# Designing a minibinder for NusG

The binder in this tutorial covers a patch of NusG made of one face of a helix and a neighbouring loop. The target is the transcription termination/antitermination protein NusG from Bacillota, possibly just one domain of it.

Target sequence: MKWYAIFVESGKEEVVQKYLRLYFNEQSLKSIVPKRLVPEKKSGIVYNVLKNFFPGYVLIQTEMTNEMFHKIKKIPRSLRLVNNGSYYSQDEGAYYSSIEEKEITPILQLMGNGEVVDYSKVYLENSKVIVESGPLKGLEGIIKKVDKHKNRAKIFLTFMGVEKTIDVGIEILSKPL

The starting minibinder has 63 residues and meets the target with its first two helices.

Starting sequence: MTREEYRKEAKEFRKAVAEKIKENGLTEEQKDAALEILDDLSKEFGPDELIKELLELIKEKRQ

Structure prediction before any mutation:
């Protein structure tokens, strides 16, 4: 089984996910809509805001056969299965590419057992970011920079061959002596 | 969404539910998903006869 992306209208990701869960049992198709928790300041008050990682996409794990492809096309409000190019994939038996293992692996690691990337606890030492705990632990190499004032880390991911810079929430800890 | 788009989506949803019931009925997870979809659809145009049929179809094994 491999991972694929379904392109959907932005804002309809959860609707499509509900239809997928109706049409398929979890053994035949799993679906996720990756989300991130980000702090936003509004009128001096900080709010925890839930945002999609990839607006307009639902990620699925399945064995992609011609039958499965046709069933997915029937899902209401789904627009199309995404590919990296117009070519026939011999391994997948369809005109679609799975998400590369190197791309999906850090996404799954960030989410752990859920669909929401929560805040990581970090501290700053000699202009370096040290991840003490949370989703970014073990993924320090994708951290592009930290915004201490907004309590965000800007991370670097590749999704469907396109490089993305995405903000995730952090909690900046006092350095222990 | 337009009323025509709504009716098309509700018709496809009814068809999918009916097929699942013919096979082996809905699992509890599938019932939950179906009820959430019904709730979403009723927010668009309110309950109508098609939505009432879908609700009865989902609950039929309880009769």
């Amino acid at each position: 089984m491999k991972w694929y992306a379904i392109f959907v209208e932005s804002g309809k990701e959860e609707v499509v996910q509900k239809y997928l869960r109706l049409y398929f049992n979890e053994q035949s198709l799993k679906s996720i809509v990756p989300k991130r928790l980000v702090p936003e300041k509004k009128s001096g008050i900080v709010y925890n805001v839930l945002k999609n990682f990839f607006p307009g996409y639902v990620l699925i794990q399945t064995e992609m056969t011609n039958e499965m492809f046709h069933k997915i096309k029937k899902i209401p409000r789904s627009l199309r299965l995404v590919n990296n190019g117009s070519y026939y994939s011999q391994d997948e038996g369809a005109y679609y590419s799975s998400i590369e293992e190197k791309e999906i692996t850090p996404i799954l690691q960030l989410m752990g057992n859920g669909e929401v990337v929560d805040y990581s606890k970090v501290y700053l030492e000699n202009s370096k970011v040290i991840v003490e705990s949370g989703p970014l632990k073990g993924l320090e190499g994708i951290i592009k920079k930290v915004d201490k004032h907004k309590n965000r880390a800007k991370i670097f991911l590749t999704f469907m061959g396109v490089e993305k810079t995405i903000d995730v929430g952090i909690e900046i800890l006092s350095k222990p002596l | 969404m337009t009323r025509e788009e709504y009716r098309k989506e509700a018709k496809e949803f009814r068809k999918a539910v009916a097929e699942k019931i013919k096979e082996n009925g809905l699992t509890e997870e599938q019932k939950d998903a179906a009820l959430e979809i019904l709730d979403d659809l009723s927010k668009e145009f309110g309950p109508d006869e098609l939505i009432k049929e879908l609700l009865e179809l989902i609950k039929e094994k309880r009769q």

All structures and outcomes here come from computational prediction, not measurement, and real binding may differ. Each variant is built on the best design so far, called the template, and compared with it.

## The helix pair against the target's Tyr19 and Leu22

The binder's Glu9 hydrogen-bonds to the target's Tyr19, touches Pro76 and forms a salt bridge with Arg77. Its Ala33 rests on the target's Arg21 and Leu22, while its Leu26 and Leu41 only graze Leu22 and Tyr19, respectively. Are isoleucine in place of Glu9, phenylalanine in place of Leu26, glutamate in place of Ala33 and isoleucine in place of Leu41 likely to strengthen binding?

No, they probably weaken it greatly, and no reliable bound arrangement emerges. Losing the polar contacts of Glu9 may contribute, but the four edits cannot be separated.

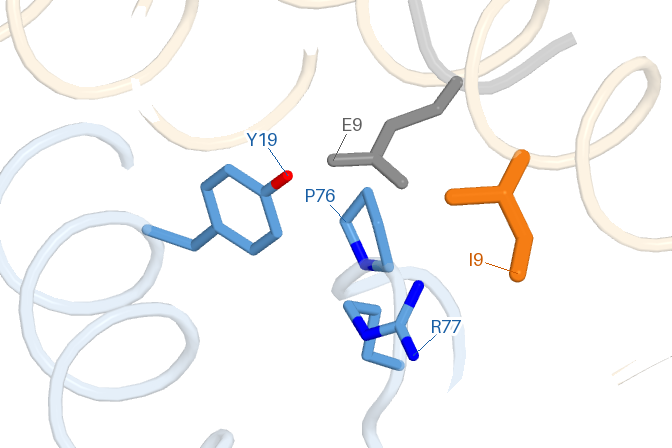
Isoleucine in place of Glu9 beside the target's Tyr19, Pro76 and Arg77, with the old side chain gray, the new one orange and target residues blue. Here and below, any dashes link polar atoms that lie close in one sampled model; the text counts only contacts that most of the models share.

With the binder's Glu9 still paired with the target's Arg77, and its Ala33 against Leu22, would tyrosine in place of Glu9 and proline in place of Ala33 hold the target more firmly?

No, much less firmly, by prediction, and the binder's placement is again uncertain. Tyrosine cannot make the salt bridge, and proline tends to disrupt a helix, so either could be responsible.

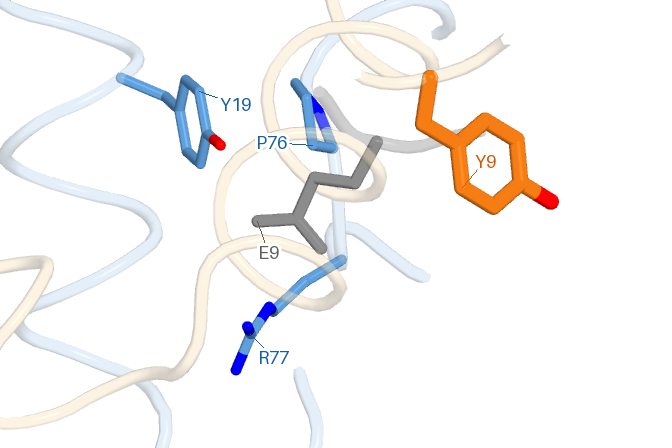
Tyrosine in place of Glu9, overlaid on the template's pose near the target's Tyr19, Pro76 and Arg77.

The binder's Ala34 merely brushes the target's Leu22, as its Leu41 does Tyr19. How does binding shift, if at all, with glycine in place of Ala34 and asparagine in place of Leu41?

Predicted binding shifts downward, with no dependable complex to inspect. Both new residues favor helices less than the old ones, so the second helix may become less stable.

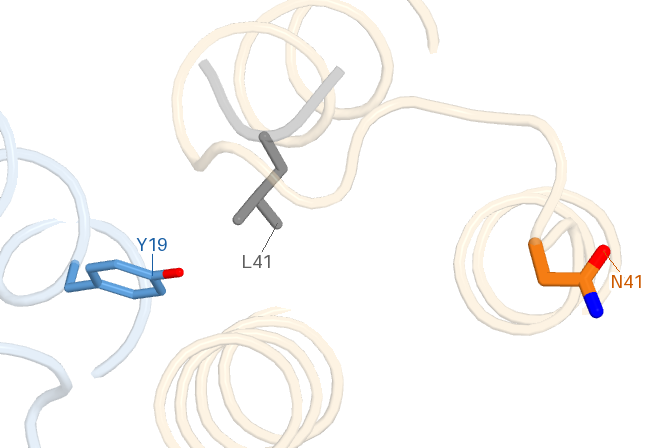
Asparagine in place of Leu41, overlaid on the template's pose near the target's Tyr19.

The binder's Phe13 and Ile37 both lie against the target's Tyr19 and Leu22. Its Ile37 and Glu36 touch the target's Lys18, and its Gln30 hydrogen-bonds to the backbone of Leu22. Is a variant with aspartate in place of Phe13, tyrosine in place of Gln30, aspartate in place of Glu36 and tyrosine in place of Ile37 a weaker or stronger partner?

Far weaker, the prediction suggests, and it settles in no convincing position. Burying a charge where a nonpolar ring sat is a plausible cost, though any of the edits may matter.

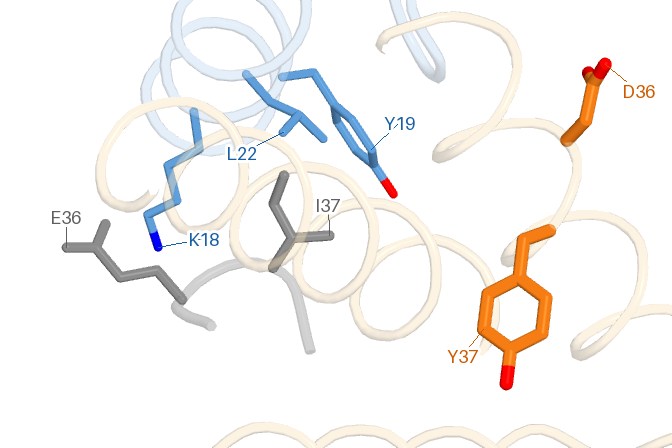
Tyrosine in place of Ile37 and aspartate in place of Glu36, overlaid on the template's pose by the target's Lys18, Tyr19 and Leu22.

The template remains the starting design, in which Glu9 pairs with the target's Arg77, Ile37 meets Lys18, Tyr19 and Leu22, Leu41 skims Tyr19, and Arg14 has no lasting target contact. Do arginine in place of Glu9, valine in place of Arg14, valine in place of Ile37 and isoleucine in place of Leu41 weaken the interaction?

No, the modelled interaction tightens, and this variant becomes the template. The binder shifts, and its Arg9 hydrogen-bonds to the backbone of the target's Lys73 and Ser78 while lying along Lys74 and Pro76. Arginine suits such a site because it can donate hydrogen bonds to exposed carbonyls where a helix ends.

On the binder, Val37 keeps the old partners, Ile41 settles against the target's Tyr19, Tyr6 reaches Pro76 and Arg77, and Val14 stays out of contact. Its Lys20 leaves the target's Tyr23, and Gln30 loses its backbone bond. The new hold on the loop may explain the gain, but credit belongs to the edits as a group.

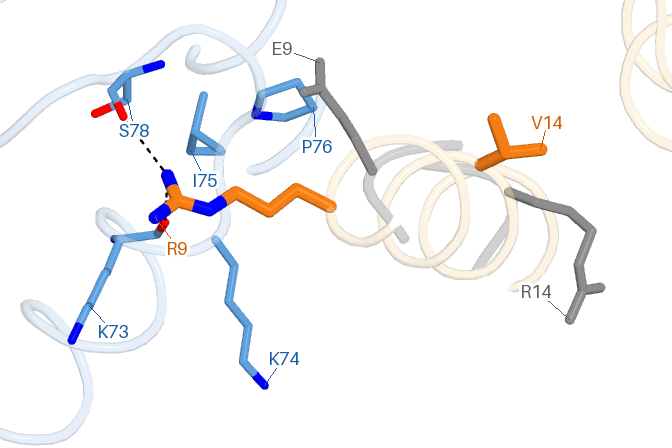
Arginine in place of Glu9 and valine in place of Arg14, with the old binder overlaid on the new pose by the target's Lys73, Lys74, Ile75, Pro76 and Ser78.

## The middle of the patch and its rim

The binder's Val37 nestles among the target's Lys18, Tyr19 and Leu22. Is tyrosine in place of Val37 likely to strengthen binding?

No, it probably weakens it severely. The ring keeps Tyr19 and Leu22 but trades Lys18 for Pro76, and the binder's Tyr6 and Arg9 both lose Pro76. A site that accepts isoleucine or valine seems too tight for tyrosine, which appears to displace its neighbours.

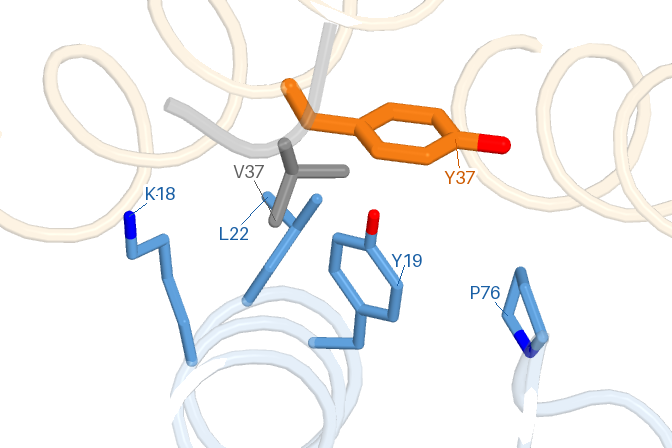
Tyrosine in place of Val37 among the target's Lys18, Tyr19, Leu22 and Pro76.

The binder's Asp40 touches the target's Val15, hydrogen-bonds to Tyr19 and forms a salt bridge with Arg77. Would glutamate in place of Asp40 leave the target bound more firmly?

No, the expected hold is less firm. Glutamate keeps the same contacts, so they do not explain the loss, though a longer, more flexible side chain may cost more to fix in position.

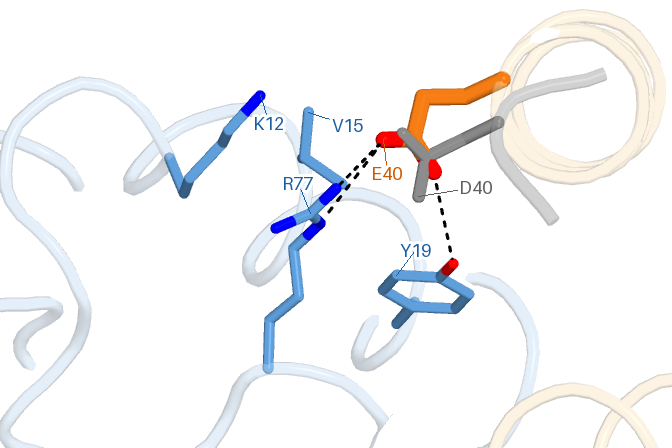
Glutamate in place of Asp40 near the target's Lys12, Val15, Tyr19 and Arg77.

The binder's Ala16 scarcely reaches the target's Tyr23. Which way, if any, does binding move with valine in place of Ala16?

It moves upward in the prediction, and the template takes on Val16. Valine rests against the Tyr23 ring, probably filling space that alanine left open. The binder's Lys20 also returns to Tyr23 and its Arg9 adds a bond to the backbone of the target's Ile75, although a little nonpolar contact is lost elsewhere.

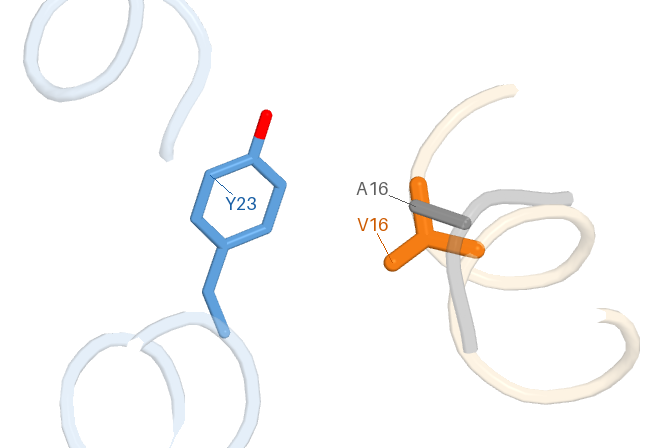
Valine in place of Ala16 next to the target's Tyr23.

The binder's Glu36 lies along the target's Lys18 and forms a salt bridge with it. Does isoleucine in place of Glu36 make a weaker or stronger partner?

A stronger one, as computed, so Ile36 is carried forward. The salt bridge goes, but contact with Lys18 remains. Exposed salt bridges often contribute little, and covering the lysine's hydrocarbon stem may be worth more.

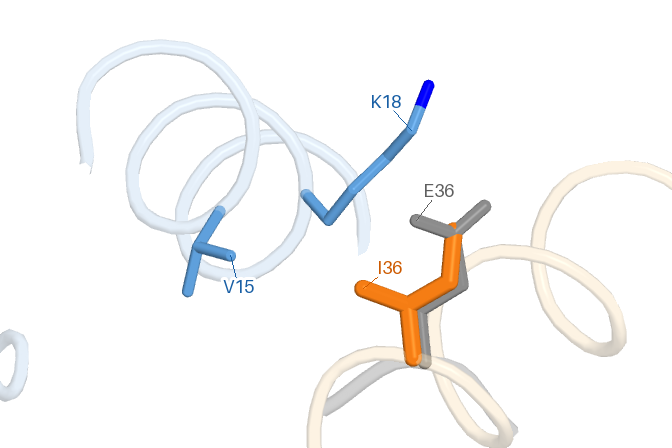
Isoleucine in place of Glu36 beside the target's Val15 and Lys18.

## The target's Arg77 loop and its surroundings

The binder's Tyr6 touches the target's Pro76 and hydrogen-bonds to Arg77, while its Lys20 leans on Tyr23. Do aspartate in place of Tyr6 and leucine in place of Lys20 weaken the interaction?

No, it is predicted to tighten, and both edits join the template. Asp6 forms a salt bridge with the target's Arg77 and a hydrogen bond to its backbone, while Leu20 meets the target's Leu22. The binder's Glu44 now touches Arg77 too, and its Asp40 gains a salt bridge with the target's Lys12. Matching acid to base and leucine to leucine could both help, and their shares are unknown.

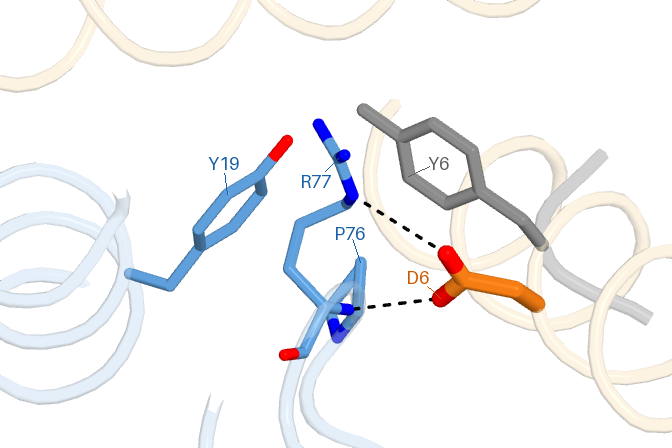
Aspartate in place of Tyr6 near the target's Tyr19, Pro76 and Arg77.

Now the binder's Asp6 holds the target's Arg77 and its Val16 touches Tyr23, while its Leu26 and Phe45 have no steady target partner. Are tyrosine in place of Asp6, alanine in place of Val16, phenylalanine in place of Leu26 and tyrosine in place of Phe45 likely to strengthen binding?

No, they probably weaken it a great deal. Tyr6 bonds to the target's Tyr19 and touches Pro76 and Arg77, but offers no salt bridge. Ala16 still meets Tyr23, and the other new rings find no lasting target contact. Reversing two edits from earlier gains may account for the drop, though neither is isolated here.

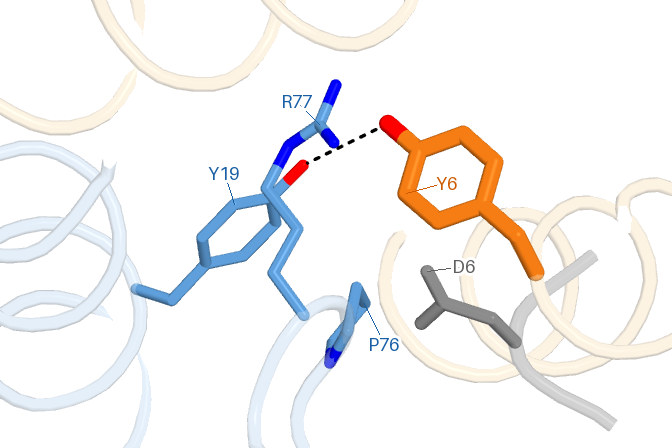
Tyrosine in place of Asp6 near the target's Tyr19, Pro76 and Arg77.

The binder's Asp40 pairs with the target's Lys12 and Arg77, bonds to Tyr19 and touches Val15. Would asparagine in place of Asp40 give a firmer hold?

No, the modelled hold is far looser. Asparagine still touches Val15 and hydrogen-bonds to Arg77, but the salt bridges and the Tyr19 bond disappear. Since its size is nearly the same, charge seems to matter, and the glutamate variant suggests that length does too.

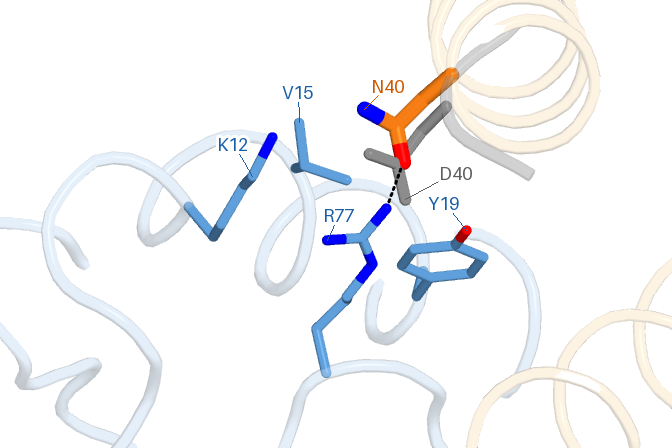
Asparagine in place of Asp40 near the target's Lys12, Val15, Tyr19 and Arg77.

## Both helices across the patch

The binder's Val16 sits on the target's Tyr23, and its Ala33 against Lys18 and Leu22. What happens to binding with leucine in place of Val16 and valine in place of Ala33?

Predicted binding falls sharply. Leu16 keeps Tyr23, but Val33 loses Leu22, and the salt bridges from the binder's Asp6 to Arg77 and its Asp40 to Lys12 break. Extra bulk at either position may nudge the binder out of alignment.

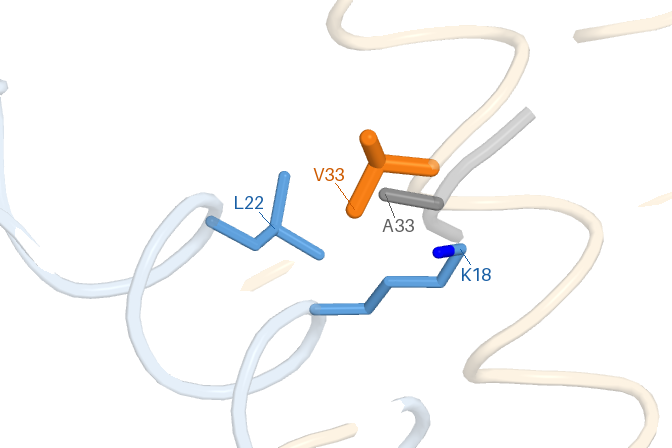
Valine in place of Ala33 by the target's Lys18 and Leu22.

The binder's Phe13 spans the target's Tyr19, Leu22, Tyr23 and Pro76. Its Leu20 touches Leu22, its Ile41 touches Tyr19, and its Glu44 pairs with Arg77. Is the binder a weaker or stronger partner with asparagine in place of Phe13, isoleucine in place of Leu20, valine in place of Ile41 and glutamine in place of Glu44?

Much weaker, by computation, with no trustworthy placement. Removing the central ring is a likely cause, but the lost charge and the other edits may contribute.

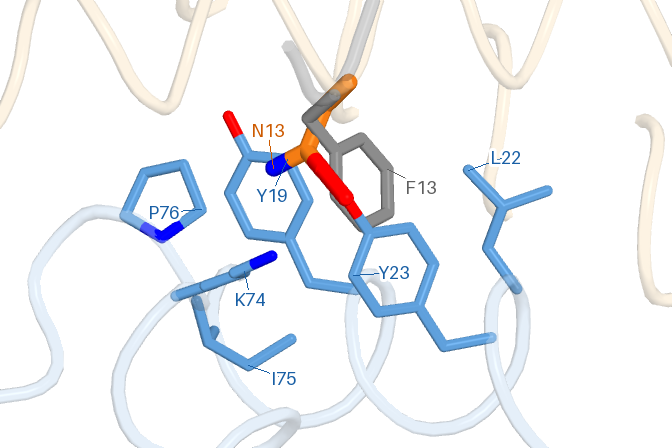
Asparagine in place of Phe13 among the target's Tyr19, Leu22, Tyr23 and Pro76.

The binder's Asp6 engages both the side chain and the backbone of the target's Arg77. Does leucine in place of Asp6, with no other edit, weaken the interaction?

Yes, it is expected to weaken it greatly. Leucine finds no stable partner, and the binder's Arg9 loses the target's Lys74 and its backbone bonds to Ile75 and Ser78. A polar group at position 6 seems to steady the hold on the whole loop.

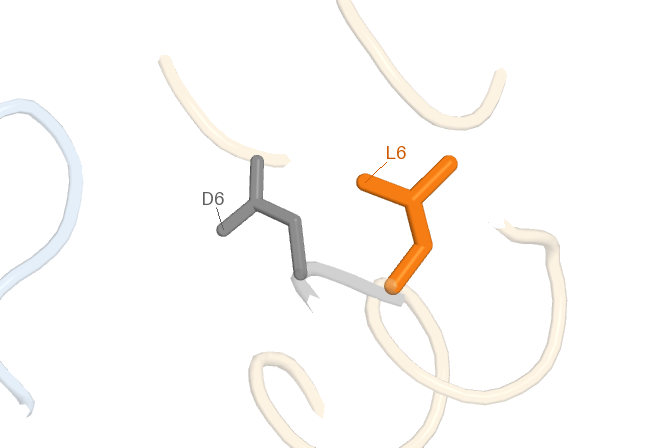
Leucine in place of Asp6, with the old binder overlaid on the new pose and no target residue close enough to draw.

The binder's Arg9 bonds to the backbone of the target's Lys73, Ile75 and Ser78, while its Asp40 links Lys12, Tyr19 and Arg77. Are glutamine in place of Arg9 and alanine in place of Asp40 likely to strengthen binding?

No, they probably weaken it drastically, and the bound arrangement becomes unclear. Glutamine has less reach than arginine, and alanine removes a charge that already looks important, so the cost of each is uncertain.

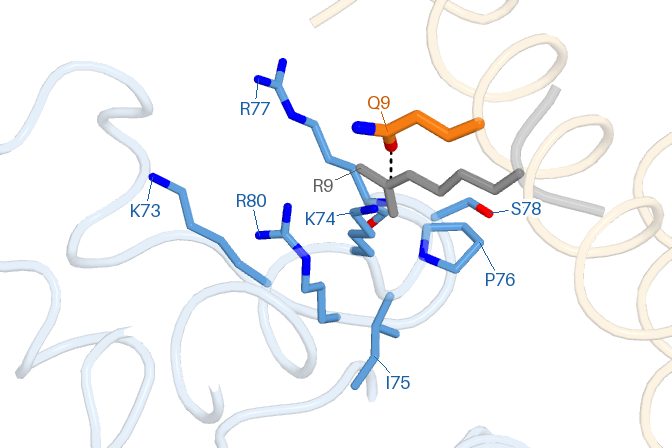
Glutamine in place of Arg9 beside the target's stretch from Lys73 to Ser78, and Arg80.

The binder's Gln30 and Ala33 both touch the target's Leu22, and Ala33 also meets Lys18. Would lysine in place of Gln30 and lysine in place of Ala33 leave the target more firmly bound?

No, far less firmly, the prediction says. Lys30 keeps Leu22, but Lys33 leaves it and lies against the target's Lys18 and Arg21, where like charges may repel. The binder's Asp6 also loses its salt bridge with Arg77.

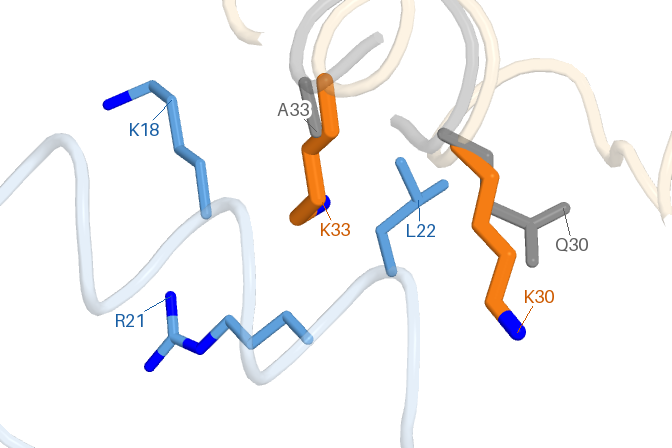
Lysine in place of Ala33 and of Gln30 near the target's Lys18, Arg21 and Leu22.

## The whole interface

The best design is the template carrying Asp6, Arg9, Val14, Val16, Leu20, Ile36, Val37 and Ile41. It is predicted to bind far better than the starting design, with a confidently modelled interface.

Final sequence: MTREEDRKRAKEFVKVVAELIKENGLTEEQKDAALIVLDDISKEFGPDELIKELLELIKEKRQ

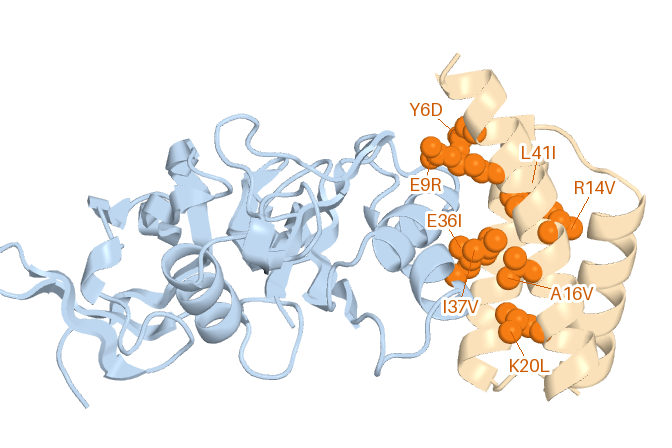
The final complex, with the target pale blue, the binder pale orange and side chains that differ from the start as orange spheres.

The predictions favor a nonpolar centre of closely fitted side chains. The binder's Phe13 covers the target's Tyr19, Leu22, Tyr23 and Pro76, supported by compact Val37 and by Ile41. At the rim, valine suits binder position 16 against Tyr23, isoleucine suits position 36 against Lys18, and Leu20 lies against Leu22.

Around that centre, they favor precisely placed charges on the binder: arginine at position 9 for the backbone of the target's loop, aspartate at 6 for Arg77, and aspartate at 40 for Lys12, Tyr19 and Arg77, with Glu44 also pairing with Arg77.

They disfavor tyrosine at binder position 37, leucine at 6, and a longer or uncharged side chain at 40. Less certainly, because these edits always come with others, they argue against polar replacements for Phe13, anything larger than alanine at 33, and helix-disrupting residues or added positive charge where the second helix faces the target.